Student: The target is a YkuD domain-containing protein from Candidatus Contendobacter odensis. How does the starting design, an 81-residue minibinder, sit on it?

Target: MVACGYRYPGIAAPVNPSASGKALSRTLPAGQFLWEPQKAPQGPVSILVSGPDCRMYVYRNGVLIGEAEVQISDPRRPLGAGVFVVLDGVTHESSPLAPDRPKRRWMAVGLPSHNGQLPARHEIGERIHPPAQFSRLVYELLQPGATLMITDRPALPETRTQPGFRIMADS

Starting design: EEEYEFDENGRPVDLRERAREILRRLRERVEAIPPEDPYRAHVRQNLEILEDIFDRGAAPKELLRFLHYYVGDFDKALKNR

Structure prediction before any mutation:
Amino acid sequence: MVACGYRYPGIAAPVNPSASGKALSRTLPAGQFLWEPQKAPQGPVSILVSGPDCRMYVYRNGVLIGEAEVQISDPRRPLGAGVFVVLDGVTHESSPLAPDRPKRRWMAVGLPSHNGQLPARHEIGERIHPPAQFSRLVYELLQPGATLMITDRPALPETRTQPGFRIMADS
Amino acid sequence: EEEYEFDENGRPVDLRERAREILRRLRERVEAIPPEDPYRAHVRQNLEILEDIFDRGAAPKELLRFLHYYVGDFDKALKNR
């Protein structure tokens, strides 16, 4: 039950100096997520996981179409940075995104150990936990060429939550 | 140890320099996208990540394979706009 206790080096400024307000509202309770794929009905799918944000962002054709808070196991150990692409075909293993579906094949770019930390390719499914319904919806979008990027940086403000999203929840 | 392949003339290809050049050209193309196009901010975010992992020493051969897919998607997205 670690909320977002994630830390990463190279912190710039606080995320949203925020008004302390009362109107915060962009915080999503556990199990809730934003999902509106019709904002971009077609185009390449790209997924970003930001450790500092503790969030998974889904883009299609460069437009945000989904966003969820993720839980990150072992949050004091940085996720690092990595990029992955979906390849043709599936394996005999189950997908961590949708356990009743076959795991897609992925290519990963390896990073040398700068800080003694590398995101192991299989750690992605073991450490990053989106809401179950969200991850299933993401699985259904994957096609060869879809990308996943993991970063120790916050997402750019311009690419984050936009108005007009429907909030959804697990079951 | 060596991160070289050879071209059709038998000359070594510096894979890290090749990746650097692809990233530089991507940066030029991204900065040319109109600022009001939401795709520009999206690809700038992705490019910052790619530049970061390049700077941190990602294996050049693997990075080049990823860039092959990424440039293809980028080209397709630009043609559909």

Tutor: Its second and third helices lie across the target's strands and neighboring loops. Binder Gln45 hydrogen-bonds to target Tyr59, Thr159 and the Leu156 backbone, while binder Phe66 covers a hydrophobic patch around target Val83, Val109 and Met149. All structures and binding outcomes here are computed predictions, not measurements.

Student: The first trial puts glutamine in place of the binder's Glu48, which grazes target Arg153 and Leu156. What happens?

Tutor: It ranks about the same, so the parent sequence stays. Gln48 rests against target Arg153, and the lost charge seems to matter little.

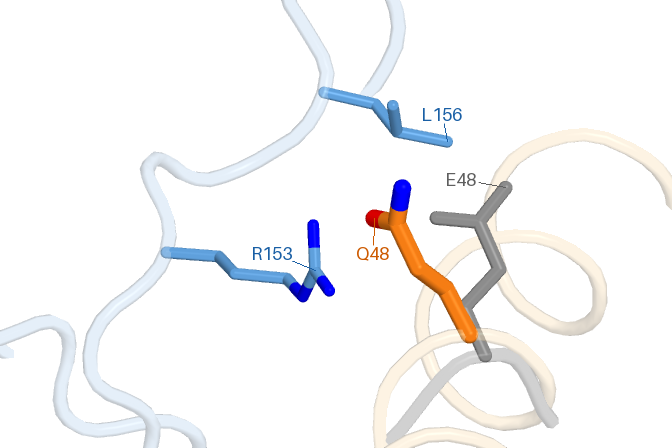
Glutamine in place of Glu48 near target Arg153 and Leu156, with the old side chain gray, the new one orange and target residues blue. These views use one predicted model apiece and draw its polar contacts as dashes; the text follows the consensus of the predictions, so the two can differ.

Student: What about arginine in place of Tyr69, which lies on target Val85 and Met107?

Tutor: The design ranks better and becomes the parent sequence. Arg69 only brushes target Val85 and Gly145, while binder Arg56 gains contact with target Gly80 and Ala81. The contacts don't clearly explain the improvement.

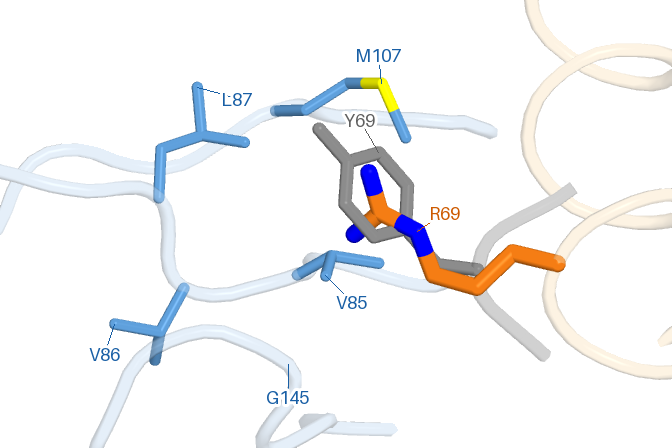
Arginine in place of Tyr69, beside target Val85, Met107 and Gly145.

Student: Next come leucine in place of Ile49, lysine in place of Arg56, asparagine in place of Ala58 and leucine in place of Phe66. On the target, Ile49 touches Met149 and Thr151, Arg56 salt-bridges Asp152, Ala58 skims Gly110, and Phe66 covers the hydrophobic patch.

Tutor: This variant is far less likely to bind, by the model, and has no reliable pose. Leucine may underfill the ring's space, but no single substitution can be blamed.

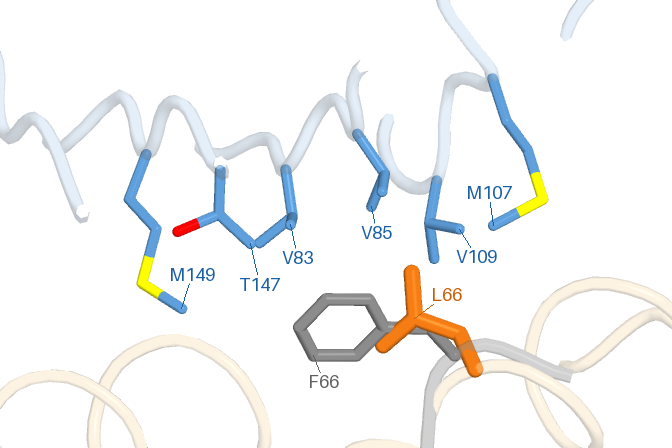
Leucine in place of Phe66, overlaid on the parent's pose near target Val83, Val109 and Met149.

Student: And isoleucine in place of Leu50, which just reaches target Val83?

Tutor: The ranking hardly moves, and the parent sequence stands. Ile50 meets target Met149 as binder Phe66 loses it, perhaps an even trade.

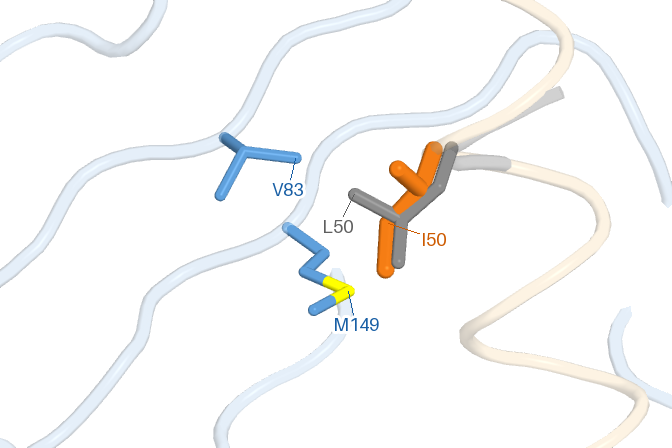
Isoleucine in place of Leu50, with target Val83 and Met149.

Student: Now take histidine in place of Tyr39, glutamate in place of Ala41, isoleucine in place of Ala58 and lysine in place of Glu62. The old residues respectively touch target Gly62, touch Glu158, graze Gly110, and graze Ala108 and Val109.

Tutor: Together they are expected to hurt badly, and no dependable pose emerges. Glu41 might repel target Glu158, though that isn't tested alone.

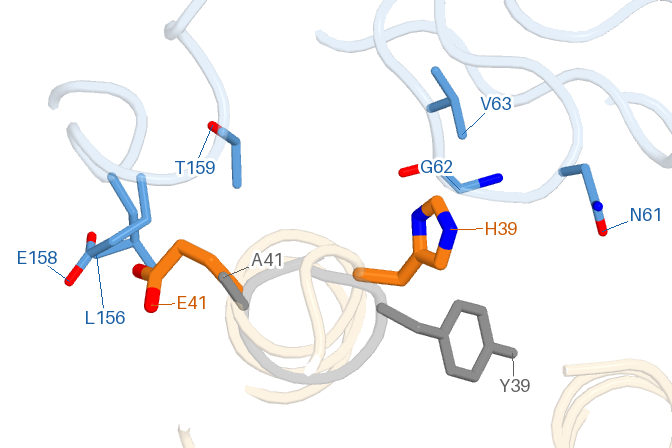
Histidine in place of Tyr39 and glutamate in place of Ala41, overlaid on the parent's pose near target Gly62 and Glu158.

Student: How about arginine in place of His42, asparagine in place of Gln45, arginine in place of Leu63 and histidine in place of Tyr70? His42 contacts target Tyr59 and Gly62, Gln45 makes its hydrogen bonds, Leu63 meets target Val109, and Tyr70 has no lasting partner.

Tutor: That ranks far worse, with the binder's placement uncertain. Possibly the shorter Asn45 cannot reach glutamine's partners, or Arg63 suits a hydrophobic neighbor poorly.

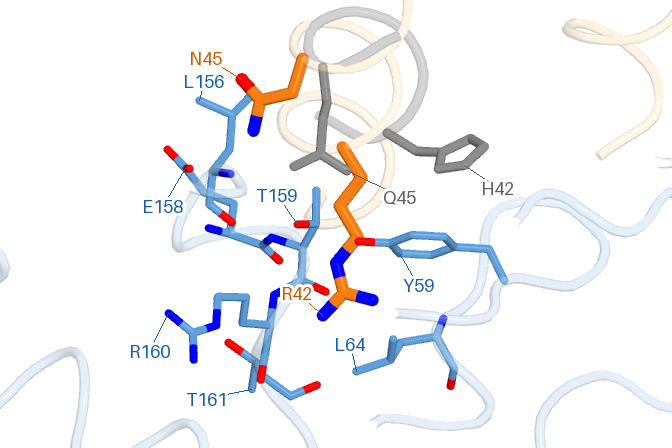
Asparagine in place of Gln45 and arginine in place of His42, overlaid on the parent's pose near target Tyr59 and Thr159.

Student: Consider leucine in place of Ala41, arginine in place of Gln45, isoleucine in place of Glu48 and valine in place of Glu62. Ala41 touches target Glu158, Gln45 bonds around target Thr159, and both glutamates make only glancing contact.

Tutor: Predicted binding is about unchanged, so the parent sequence remains. The pose shifts: Arg45 lies against target Tyr59 and Met149 and hydrogen-bonds to the Gly62 backbone, while binder Val62 meets target Val109. These contacts may offset glutamine's lost bonds.

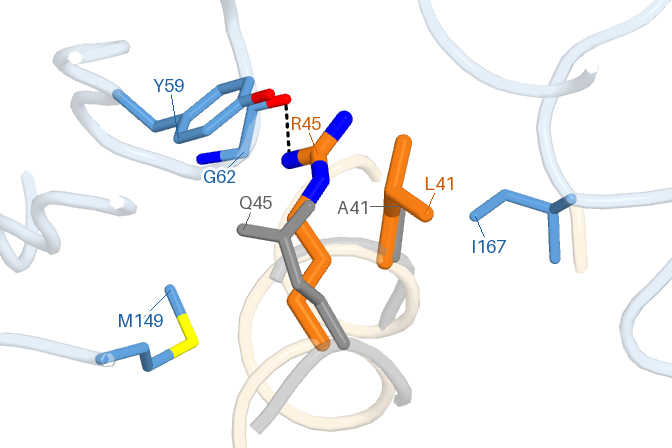
Arginine in place of Gln45 and leucine in place of Ala41, with the old binder overlaid on the new pose near target Tyr59, Gly62 and Met149.

Student: What of arginine in place of Glu48, lysine in place of Asp52, glutamine in place of Leu63 and phenylalanine in place of Tyr70? Glu48 grazes target Arg153, Asp52 touches target Ala81, Leu63 meets target Val109, and Tyr70 holds nothing steadily.

Tutor: Binding becomes much less likely, by the model, which finds no trustworthy pose. Turning two acids positive near target Arg153 could cause repulsion.

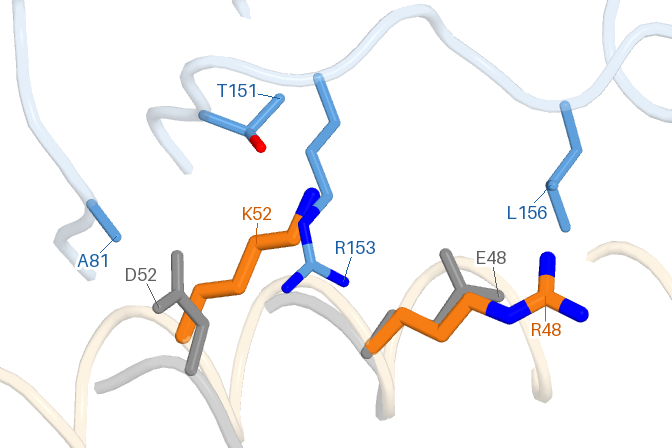
Lysine in place of Asp52 and arginine in place of Glu48, overlaid on the parent's pose near target Ala81 and Arg153.

Student: And tryptophan in place of Asn46, which sits against target Met149?

Tutor: It is expected to hurt. Trp46 keeps that contact and adds target Ser46, Ile47 and Leu48, so touching more isn't necessarily better. Its bulk may disturb the helix's seating.

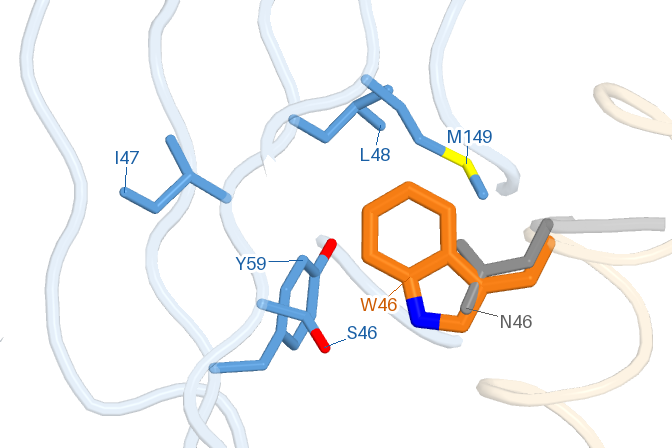
Tryptophan in place of Asn46, among target Ser46, Leu48 and Met149.

Student: Next are arginine in place of Gln45, glutamine in place of Glu62, methionine in place of Phe66 and serine in place of Arg69. Gln45 and Phe66 hold their usual sites, while Glu62 skims target Val109 and Arg69 skims target Val85.

Tutor: The set ranks far worse and gives no convincing pose. Arg45 is tolerated in the earlier combination, so losing Phe66 is a plausible but unproven cause.

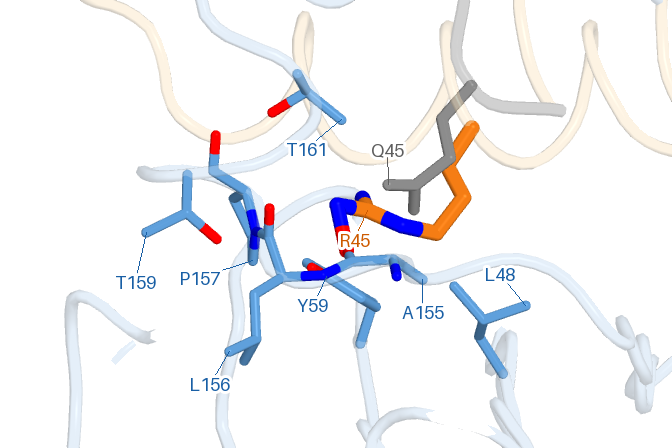
Arginine in place of Gln45, near target Tyr59, Leu156 and Thr159.

Student: What does tyrosine in place of Asn46, target Met149's neighbor, do?

Tutor: It ranks worse, despite touching target Ser46 and Met149 and hydrogen-bonding to Thr147. With the tryptophan result, this suggests large rings fit poorly here.

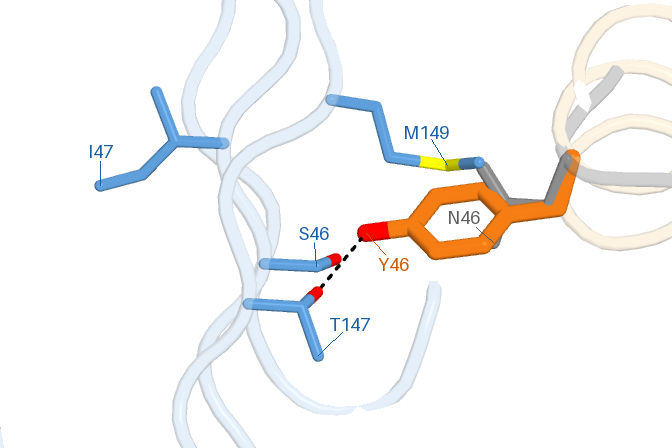
Tyrosine in place of Asn46, beside target Ser46, Thr147 and Met149.

Student: Take aspartate in place of Glu48, arginine in place of Leu50, tyrosine in place of Arg56 and arginine in place of Phe66. Glu48 brushes target Arg153, Leu50 brushes target Val83, Arg56 pairs with target Asp152, and Phe66 spans the hydrophobic patch.

Tutor: These are expected to hurt greatly. Tyr56 touches target Ala81 and Pro112 but loses the salt bridge, and Arg66 retains only target Val109. Bringing charges onto the hydrophobic patch probably contributes.

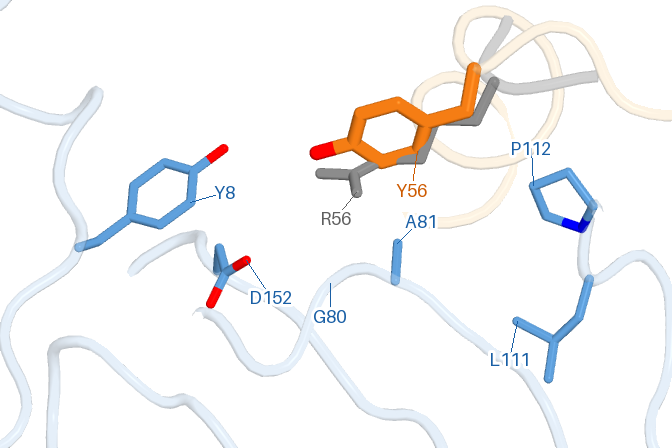
Tyrosine in place of Arg56, near target Ala81, Pro112 and Asp152.

Student: Then glutamate in place of Leu50, methionine in place of Ala58, glutamine in place of Glu62 and glutamate in place of Arg69? The originals lightly touch target Val83, Gly110, Val109 and Val85, respectively.

Tutor: The design is less likely to bind, by the model. Glu69 has no steady partner, the other new residues make only light contact, and binder Phe66 loses target Thr147 and Met149. A charge at binder position 50 may unsettle that packing.

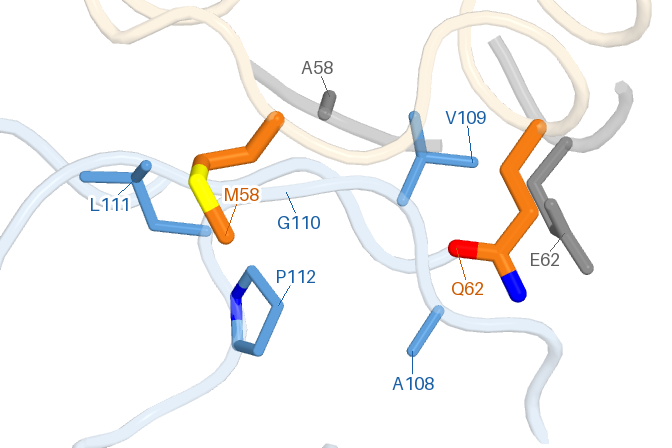
Glutamine in place of Glu62 and methionine in place of Ala58, near target Val109, Gly110 and Leu111.

Student: How about phenylalanine in place of Tyr39, asparagine in place of His42, glutamine in place of Asp73 and leucine in place of Asn80? Tyr39 and His42 touch target Gly62, His42 also meets target Tyr59, and the others lack steady contacts.

Tutor: The combination is expected to help and becomes the parent sequence. Phe39 and Asn42 keep the old contacts, Gln73 reaches target Pro44 and Gly145, and Leu80 meets target Gln42. Binder Asp52 also salt-bridges target Arg153. Wider coverage by the third helix may contribute, but the credit can't be divided.

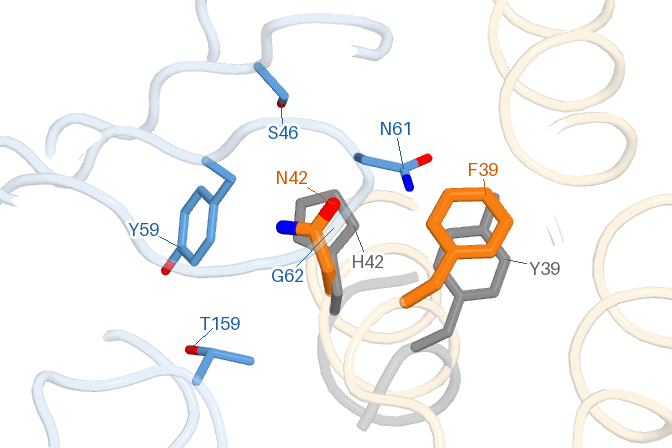
Asparagine in place of His42 and phenylalanine in place of Tyr39, near target Tyr59 and Gly62.

Student: And tyrosine in place of Gln45, serine in place of Asn46, tryptophan in place of Ile53 and isoleucine in place of Arg56? On the target, Gln45 bonds to Tyr59 and Thr159, Asn46 touches Met149, Ile53 meets Ala81, Val83 and Leu111, and Arg56 pairs with Asp152.

Tutor: The variant ranks far worse, without a credible pose. Crowding by the rings and loss of polar bonds are both possible reasons.

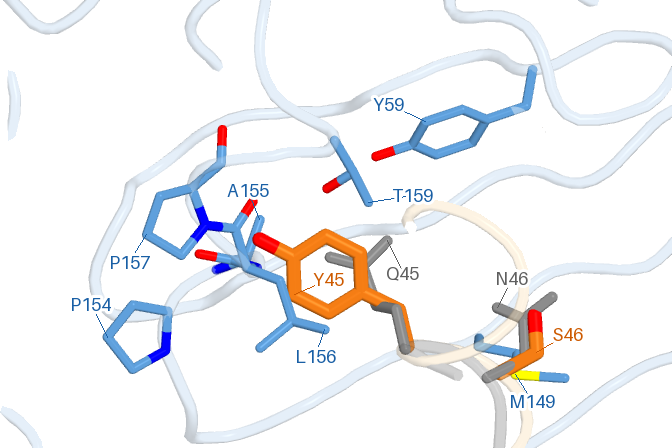
Tyrosine in place of Gln45 and serine in place of Asn46, overlaid on the parent's pose near target Tyr59, Met149 and Thr159.

Student: Which design comes out best?

Tutor: The one carrying Phe39, Asn42, Arg69, Gln73 and Leu80. It ranks better than the start and has a confidently predicted interface.

Final design: EEEYEFDENGRPVDLRERAREILRRLRERVEAIPPEDPFRANVRQNLEILEDIFDRGAAPKELLRFLHRYVGQFDKALKLR

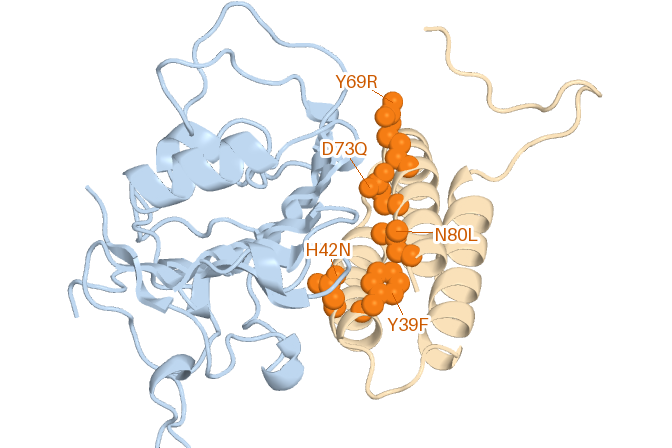
The final complex, with the target pale blue, the binder pale orange and side chains differing from the start as orange spheres.

Student: So what does this target want from a binder?

Tutor: The predictions favor a hydrophobic center, with binder Phe66, Ile49, Leu50, Ile53 and Leu63 over target Val83, Val109 and Met149. Around it they favor a hydrogen-bonding Gln45, and Asp52 and Arg56 opposite target Arg153 and Asp152. Arginine ranks above tyrosine at binder position 69, and the Phe39, Asn42, Gln73 and Leu80 group is favored as a set. They disfavor large rings at binder position 46. They also argue against replacing Phe66, adding charge over the hydrophobic patch or placing positive residues near target Arg153, though those warnings rest on combined substitutions.